# A helical minibinder on the surface of a macro domain

The surface covered by the binder was a largely nonpolar patch on a macro domain-containing protein from Chloroflexota. Helices formed one side of it, while a strand near the N-terminus and a loop near the C-terminus formed the other. The binder was a 63-residue miniprotein that laid two of its own helices across this patch.

Target sequence: MNVVHACLPLPGDSALEIVHGDLTEEHVGAIVNAANQHLAHGGGVAGAIVRKGGEQIQKESHAWIKQHGLAAHDRPALTGPGRLPCTCIIHAVGPVWGSGDEDAKLITALYAALDVADAQNLPSIAVPPISTGIFGFPKERAANIFLTALPHWLAVHPQSTLREIRITILDIPTLNVFLHTFHTLYPPLPA

Starting binder sequence: MILEDFVKKQLEVIVELVERGADDPKIQNYVRILKGLLKLYKESKEADPEVIKKIEEFLKKFE

Predicted structure:
Amino acid sequence: MNVVHACLPLPGDSALEIVHGDLTEEHVGAIVNAANQHLAHGGGVAGAIVRKGGEQIQKESHAWIKQHGLAAHDRPALTGPGRLPCTCIIHAVGPVWGSGDEDAKLITALYAALDVADAQNLPSIAVPPISTGIFGFPKERAANIFLTALPHWLAVHPQSTLREIRITILDIPTLNVFLHTFHTLYPPLPA
Amino acid sequence: MILEDFVKKQLEVIVELVERGADDPKIQNYVRILKGLLKLYKESKEADPEVIKKIEEFLKKFE
Repeated sequence: MNVVHACLPLPGDSALEIVHGDLTEEHVGAIVNAANQHLAHGGGVAGAIVRKGGEQIQKESHAWIKQHGLAAHDRPALTGPGRLPCTCIIHAVGPVWGSGDEDAKLITALYAALDVADAQNLPSIAVPPISTGIFGFPKERAANIFLTALPHWLAVHPQSTLREIRITILDIPTLNVFLHTFHTLYPPLPA
Repeated sequence: MILEDFVKKQLEVIVELVERGADDPKIQNYVRILKGLLKLYKESKEADPEVIKKIEEFLKKFE
């Protein structure tokens, strides 16, 4: 059962939330896949998405590559959801730590995913902590980027139908880093 | 930069709400967000002292 642990309410009845749970169980407009450039969904979040959503997701990813070439930080792919409860899957390519300009690349990948959700007129999106697994992006650094860039996107797109951004985190250590960062950035209002 | 743009955008939102006569807890929440963003912005290499000064002067209204 996915549980909201923190919420940042934003103007226009929009919100950013930190959620503990399984991304593949999110009932949202889109979920974001932690993809590689080839959309070869072998392990981690990508593997779980194909395992639970079915091979149609990988087949559609292959077709996307044939039509558009490699995915990139600024060029995510869009596929259907297979058997998952979301409306579609946005395959975002986050940076590999050590590749240079990693902060800018992560911001680019996050904005490109939100831009796709906006273009699809979706009301909600769930994003895992992309790049923080095997790609090696330091968790505290990534948390600062997620918790500033995502609400910034909402602030500069007030006409978007996108109202809810969920950061959905499965593992407790990463969840705790994101929650600590959230409360450091946005302490509760004094009584 | 994202941080500078975000701090400026948050200030615009709060000013607009005040000008419309909005007097509710939502303004204090948005001020809280601006304070957090300003703290991060001040730590950045590209922080503009005039932007910081403008926002800090505005925030005095909510002390």

All structures and outcomes here were computational, with a prediction rather than an experiment deciding each verdict.

In the starting complex, Ile2, Asp5 and Phe6 of the binder's first helix gathered around target His152. From the second helix, Asn29 and Tyr30 met the target strand at Pro9 to Pro11, Arg32 lay against the C-terminal loop, and Ile33 bridged target Leu8 and Tyr186. Each variant was made from the best design so far and compared with it.

## The strand edge and the helical face

Lys26Arg, in the binder's second helix, was a setback for predicted binding. Lys26 had made no steady contact with the target, and the arginine variant could not be placed with confidence. No particular contact therefore explained the cost of exchanging one long, positive side chain for another, and lysine stayed.

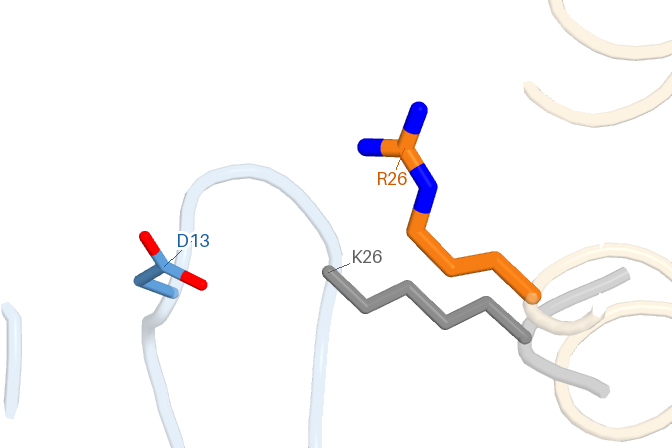
Lys26Arg laid onto the earlier design's pose near target Asp13, with the old side chain in gray, the new one in orange and the target in blue. Each close-up shows one of several predicted models, with close polar atoms joined by dashes; only those that persist from model to model count as bonds in the text.

The predicted consequence of Ile2Glu for complex formation was little or no change. Ile2, at the start of the binder's first helix, had rested against target Ile107, Tyr111 and His152. The glutamate variant's position on the target was uncertain, so it remained unclear how a charge was accommodated there. The mutation was not kept.

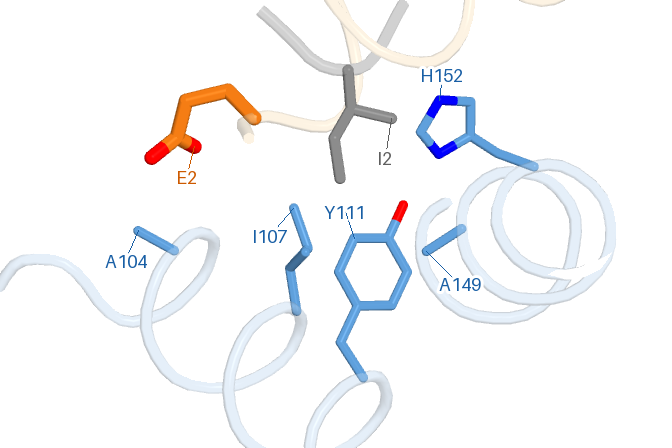
Ile2Glu laid onto the earlier design's pose, with target Ala104, Ile107, Tyr111, Ala149 and His152.

Lys26Val greatly strengthened predicted binding to the target. Where lysine had found no lasting partner, valine packed against target Pro11. A short nonpolar side chain probably suited the proline ring better than lysine or arginine did.

The whole binder also shifted, so the gain may not have been purely local. Binder Leu3 reached target Ile107, and binder Phe6 left target Thr148 and met Ile107 and Tyr111. Binder Ile2 parted from target Tyr111, and binder Asp5 lost its hydrogen bond to target His152. This variant became the best design so far.

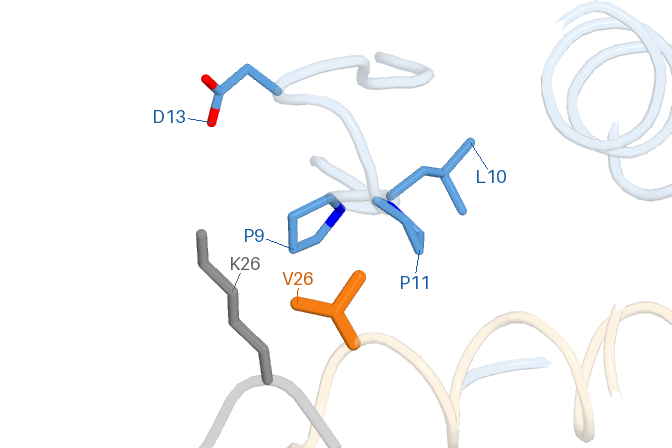
Lys26Val beside target Pro9, Leu10, Pro11 and Asp13.

Carrying Phe6Ala, the binder was predicted to bind better than the best design so far. The phenylalanine ring in the first helix had touched target Ile107, Tyr111, Ala149 and His152. Alanine kept only His152, but binder Ile2 now settled against target Thr108 and Tyr111. The ring may have propped the helix away from the surface, whereas a methyl group allowed an easier fit; alanine also favors helix formation. Ala6 was carried forward with Val26.

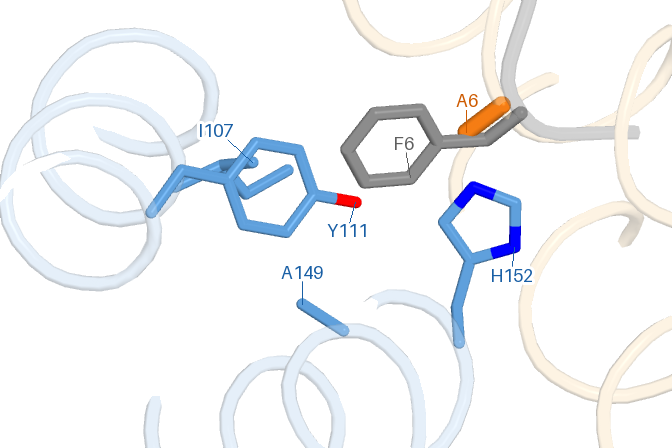
Phe6Ala among target Ile107, Tyr111, Ala149 and His152.

According to the model, Leu40Met likely diminished binding. Leu40, farther along the binder's second helix, had lain against target Asn144 and Ile145. Methionine kept Ile145 but traded Asn144 for Ile107. That exchange did not obviously account for the loss, although a flexible, unbranched side chain may have cost more to hold in place. Leucine was retained.

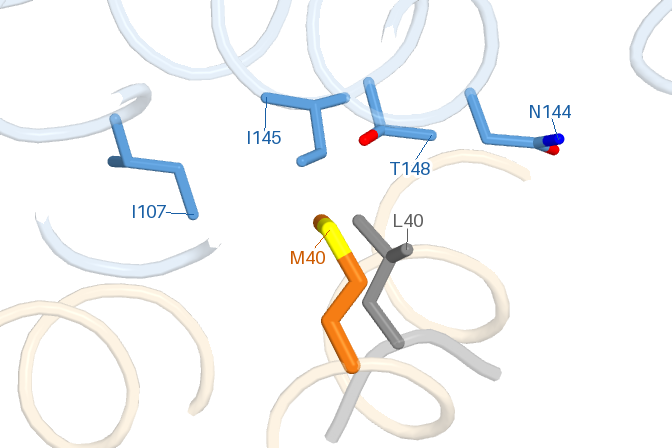
Leu40Met with target Ile107, Asn144, Ile145 and Thr148.

## The target's C-terminal loop and His152

With Arg32Gly, the binder was expected to grip the target far worse. Arg32, in the second helix, had packed along target Tyr186 and Pro187 and formed a hydrogen bond to the backbone of Pro187. The glycine variant yielded no reliable arrangement of the complex. Glycine removed both the long packing surface and the side-chain hydrogen-bond donor, and it tends to loosen helices, so either effect could have contributed. Arginine stayed.

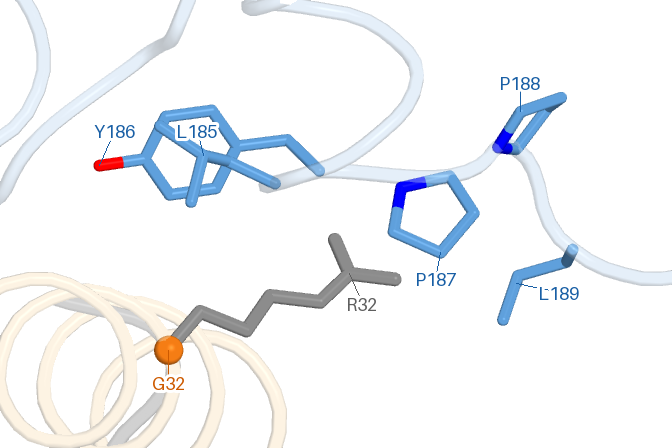
Arg32Gly beside the target loop region from Leu185 to Leu189.

Gln10Arg amounted to a large setback in computed binding. Gln10, in the binder's first helix, had formed a hydrogen bond with target His152, and with arginine the binder's placement became uncertain. A glutamine amide can both donate and accept hydrogen bonds, while the arginine side chain is longer, charged and only a donor. It plausibly matched the histidine in neither reach nor chemistry, and the mutation was dropped.

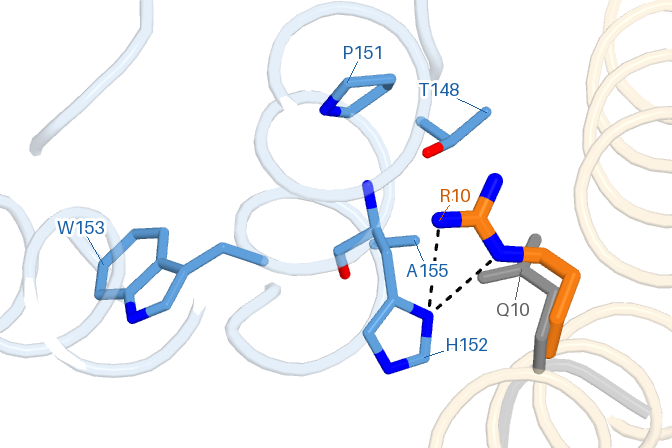
Gln10Arg with target Thr148, Pro151, His152, Trp153 and Ala155.

## Along the binder's second helix

For Gln28Met, the modelled effect on complex formation was a gain. Neither side chain made steady contact with the target, so direct packing did not explain it. Nearby, however, binder Val26 extended its contacts to target Pro9 and Leu10. Methionine may have acted indirectly, by adjusting how the start of the second helix sat on the strand. Met28 joined Ala6 and Val26 in the best design so far.

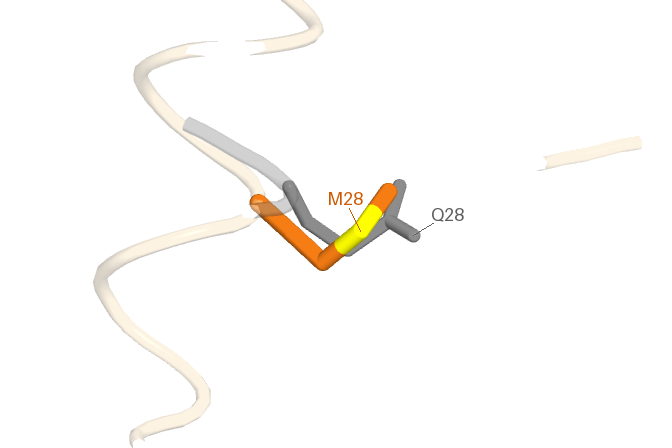
Gln28Met, with no target residue close enough to be drawn.

Asn29Leu weakened predicted binding. Binder Asn29 had touched target Leu8 and formed a hydrogen bond to the backbone of Pro9. Leucine spread over target Leu8, Leu10 and Tyr186 but could not make that bond, and binder Val26 lost its hold on target Pro9, Leu10 and Pro11. The added nonpolar contact apparently did not compensate for a polar link that helped align helix and strand. Asparagine was kept.

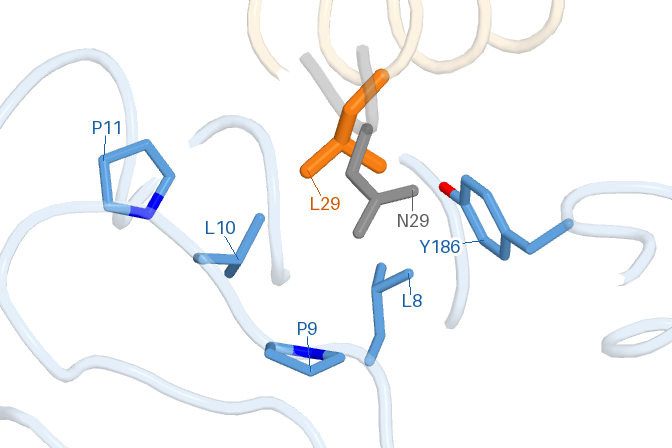
Asn29Leu with target Leu8, Pro9, Leu10, Pro11 and Tyr186.

Bearing Leu40Phe, the binder was essentially unchanged in predicted binding relative to the best design so far. The ring preserved leucine's contacts with target Asn144 and Ile145 and added Asp103 and Arg141. Binder Glu43 gained a salt bridge to target Arg141 but also approached the like charge of Asp103.

Farther away, binder Pro25 met target Leu189, while binder Val13 left target Val156 and binder Val26 left target Pro9 and Leu10. Gains and losses seemed to cancel, and Leu40 remained.

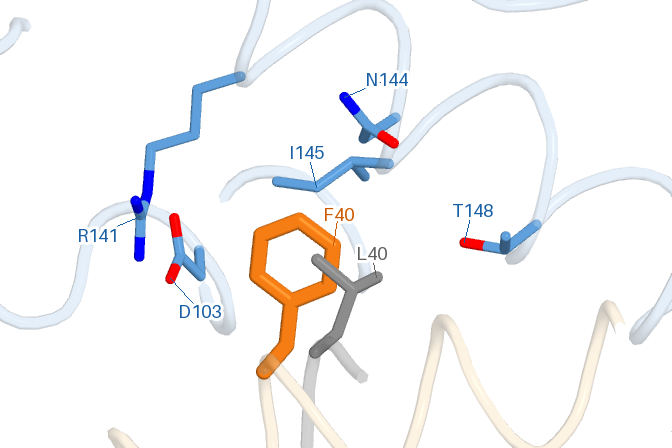
Leu40Phe with target Asp103, Arg141, Asn144, Ile145 and Thr148.

The model indicated that Pro25Arg likely reduced binding. Pro25, at the start of the binder's second helix, had no consistent target partner, whereas arginine reached target Leu189. Binder Val13 again lost target Val156, and binder Val26 lost target Pro9 and Leu10. The same losses had accompanied the neutral Leu40Phe, so they were at most a partial explanation; proline's rigidity may also have mattered. Proline stayed.

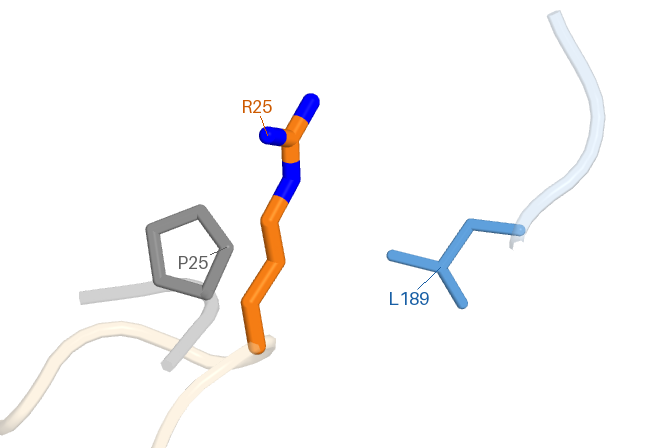
Pro25Arg beside target Leu189.

With Asn29Gln, the binder's predicted grip on the target was worse. Glutamine offered the same amide on a chain longer by one methylene group, yet it only grazed target Leu8 and Pro9 and lacked asparagine's backbone hydrogen bond. Binder Val26 also slipped from target Pro9 and Leu10. Together with Asn29Leu, this suggested that the site called for a polar group at just the reach of asparagine, which was retained.

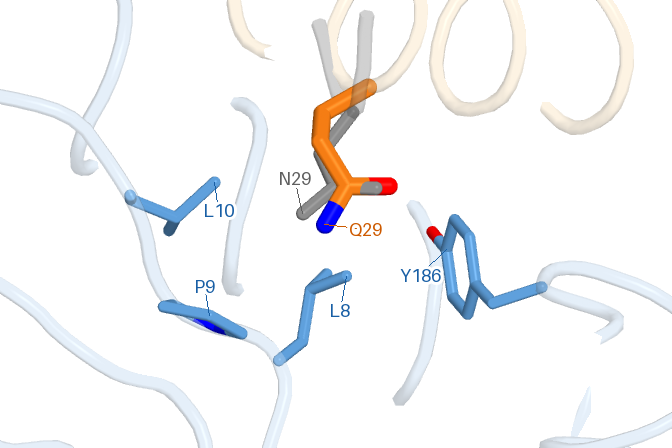
Asn29Gln with target Leu8, Pro9, Leu10 and Tyr186.

## The first helix beside target Ile107 and Tyr111

Ile2Leu was, in sum, a neutral change for predicted binding. Leucine lay against target Ala104, Ile107 and Tyr111, just as isoleucine had. This nonpolar patch appeared indifferent to where the side chain branched, and the design kept Ile2.

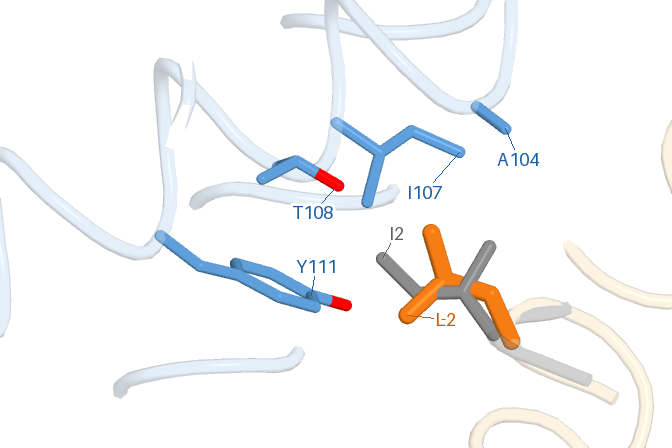
Ile2Leu with target Ala104, Ile107, Thr108 and Tyr111.

The computed consequence of Ala6Lys for complex formation was a large loss. Binder Ala6 had sat against target His152, and no dependable bound position emerged for the lysine variant. Since alanine had also outperformed phenylalanine, limited room was a likely cause, perhaps compounded by placing a charge near nonpolar target side chains. Alanine was retained.

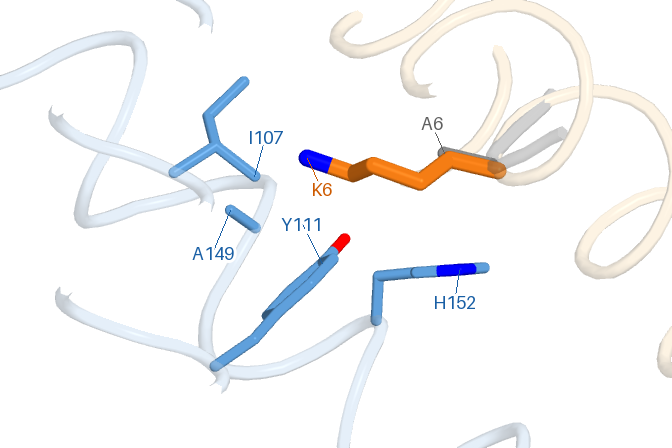
Ala6Lys laid onto the earlier design's pose, with target Ile107, Tyr111, Ala149 and His152.

Ile2Gln left predicted binding about the same. Glutamine still packed against target Ala104 and Ile107 and gave up Tyr111, but it formed hydrogen bonds to Thr108 and the backbone of Ala104. Elsewhere, binder Val26 lost target Pro9. The new polar bonds may have roughly repaid the lost packing, and the mutation was not adopted.

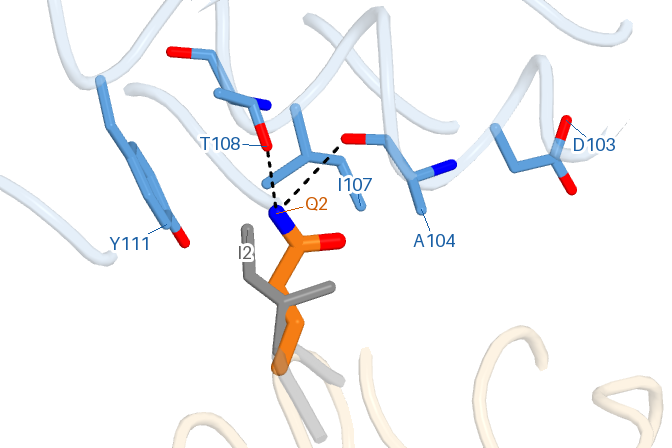
Ile2Gln with target Asp103, Ala104, Ile107, Thr108 and Tyr111.

## The interface as a whole

The best design overall carried Phe6Ala + Lys26Val + Gln28Met. It was predicted to bind far better than the starting design, and its interface was modelled with confidence.

Final binder sequence: MILEDAVKKQLEVIVELVERGADDPVIMNYVRILKGLLKLYKESKEADPEVIKKIEEFLKKFE

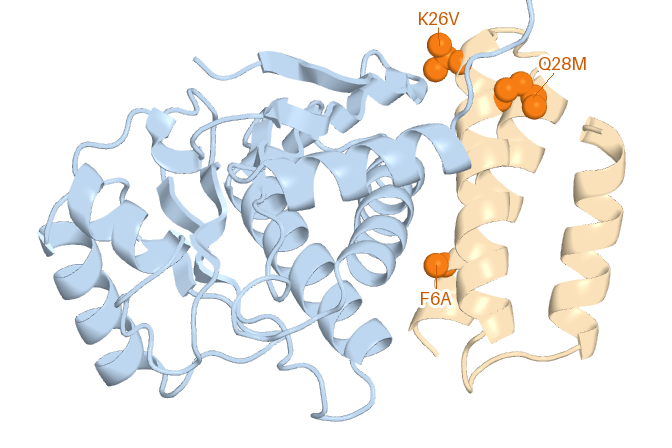
The final complex, with the target in pale blue, the binder in pale orange and the side chains from Phe6Ala + Lys26Val + Gln28Met as orange spheres.

The predictions favored compact nonpolar side chains at two binder positions: valine at 26, against target Pro9 to Pro11, and alanine at 6, against target His152. They also favored keeping specific polar links, from binder Gln10 to target His152, from binder Asn29 to the backbone of target Pro9, and from binder Arg32 to the backbone of target Pro187. Binder Met28 and Pro25 were preferred without steadily touching the target.

Binder position 40 accepted leucine or phenylalanine, and position 2 tolerated both nonpolar and polar residues. Binder Leu3, Val13, Tyr30, Ile33 and Leu37 completed the modelled packing but were never varied.

The predictions disfavored arginine at binder positions 10, 25 and 26, lysine at 6 and 26, phenylalanine at 6, leucine or glutamine at 29, glycine at 32 and methionine at 40. On this surface, they favored side chains of suitable size and well-placed hydrogen bonds over side chains that simply touched more of the target.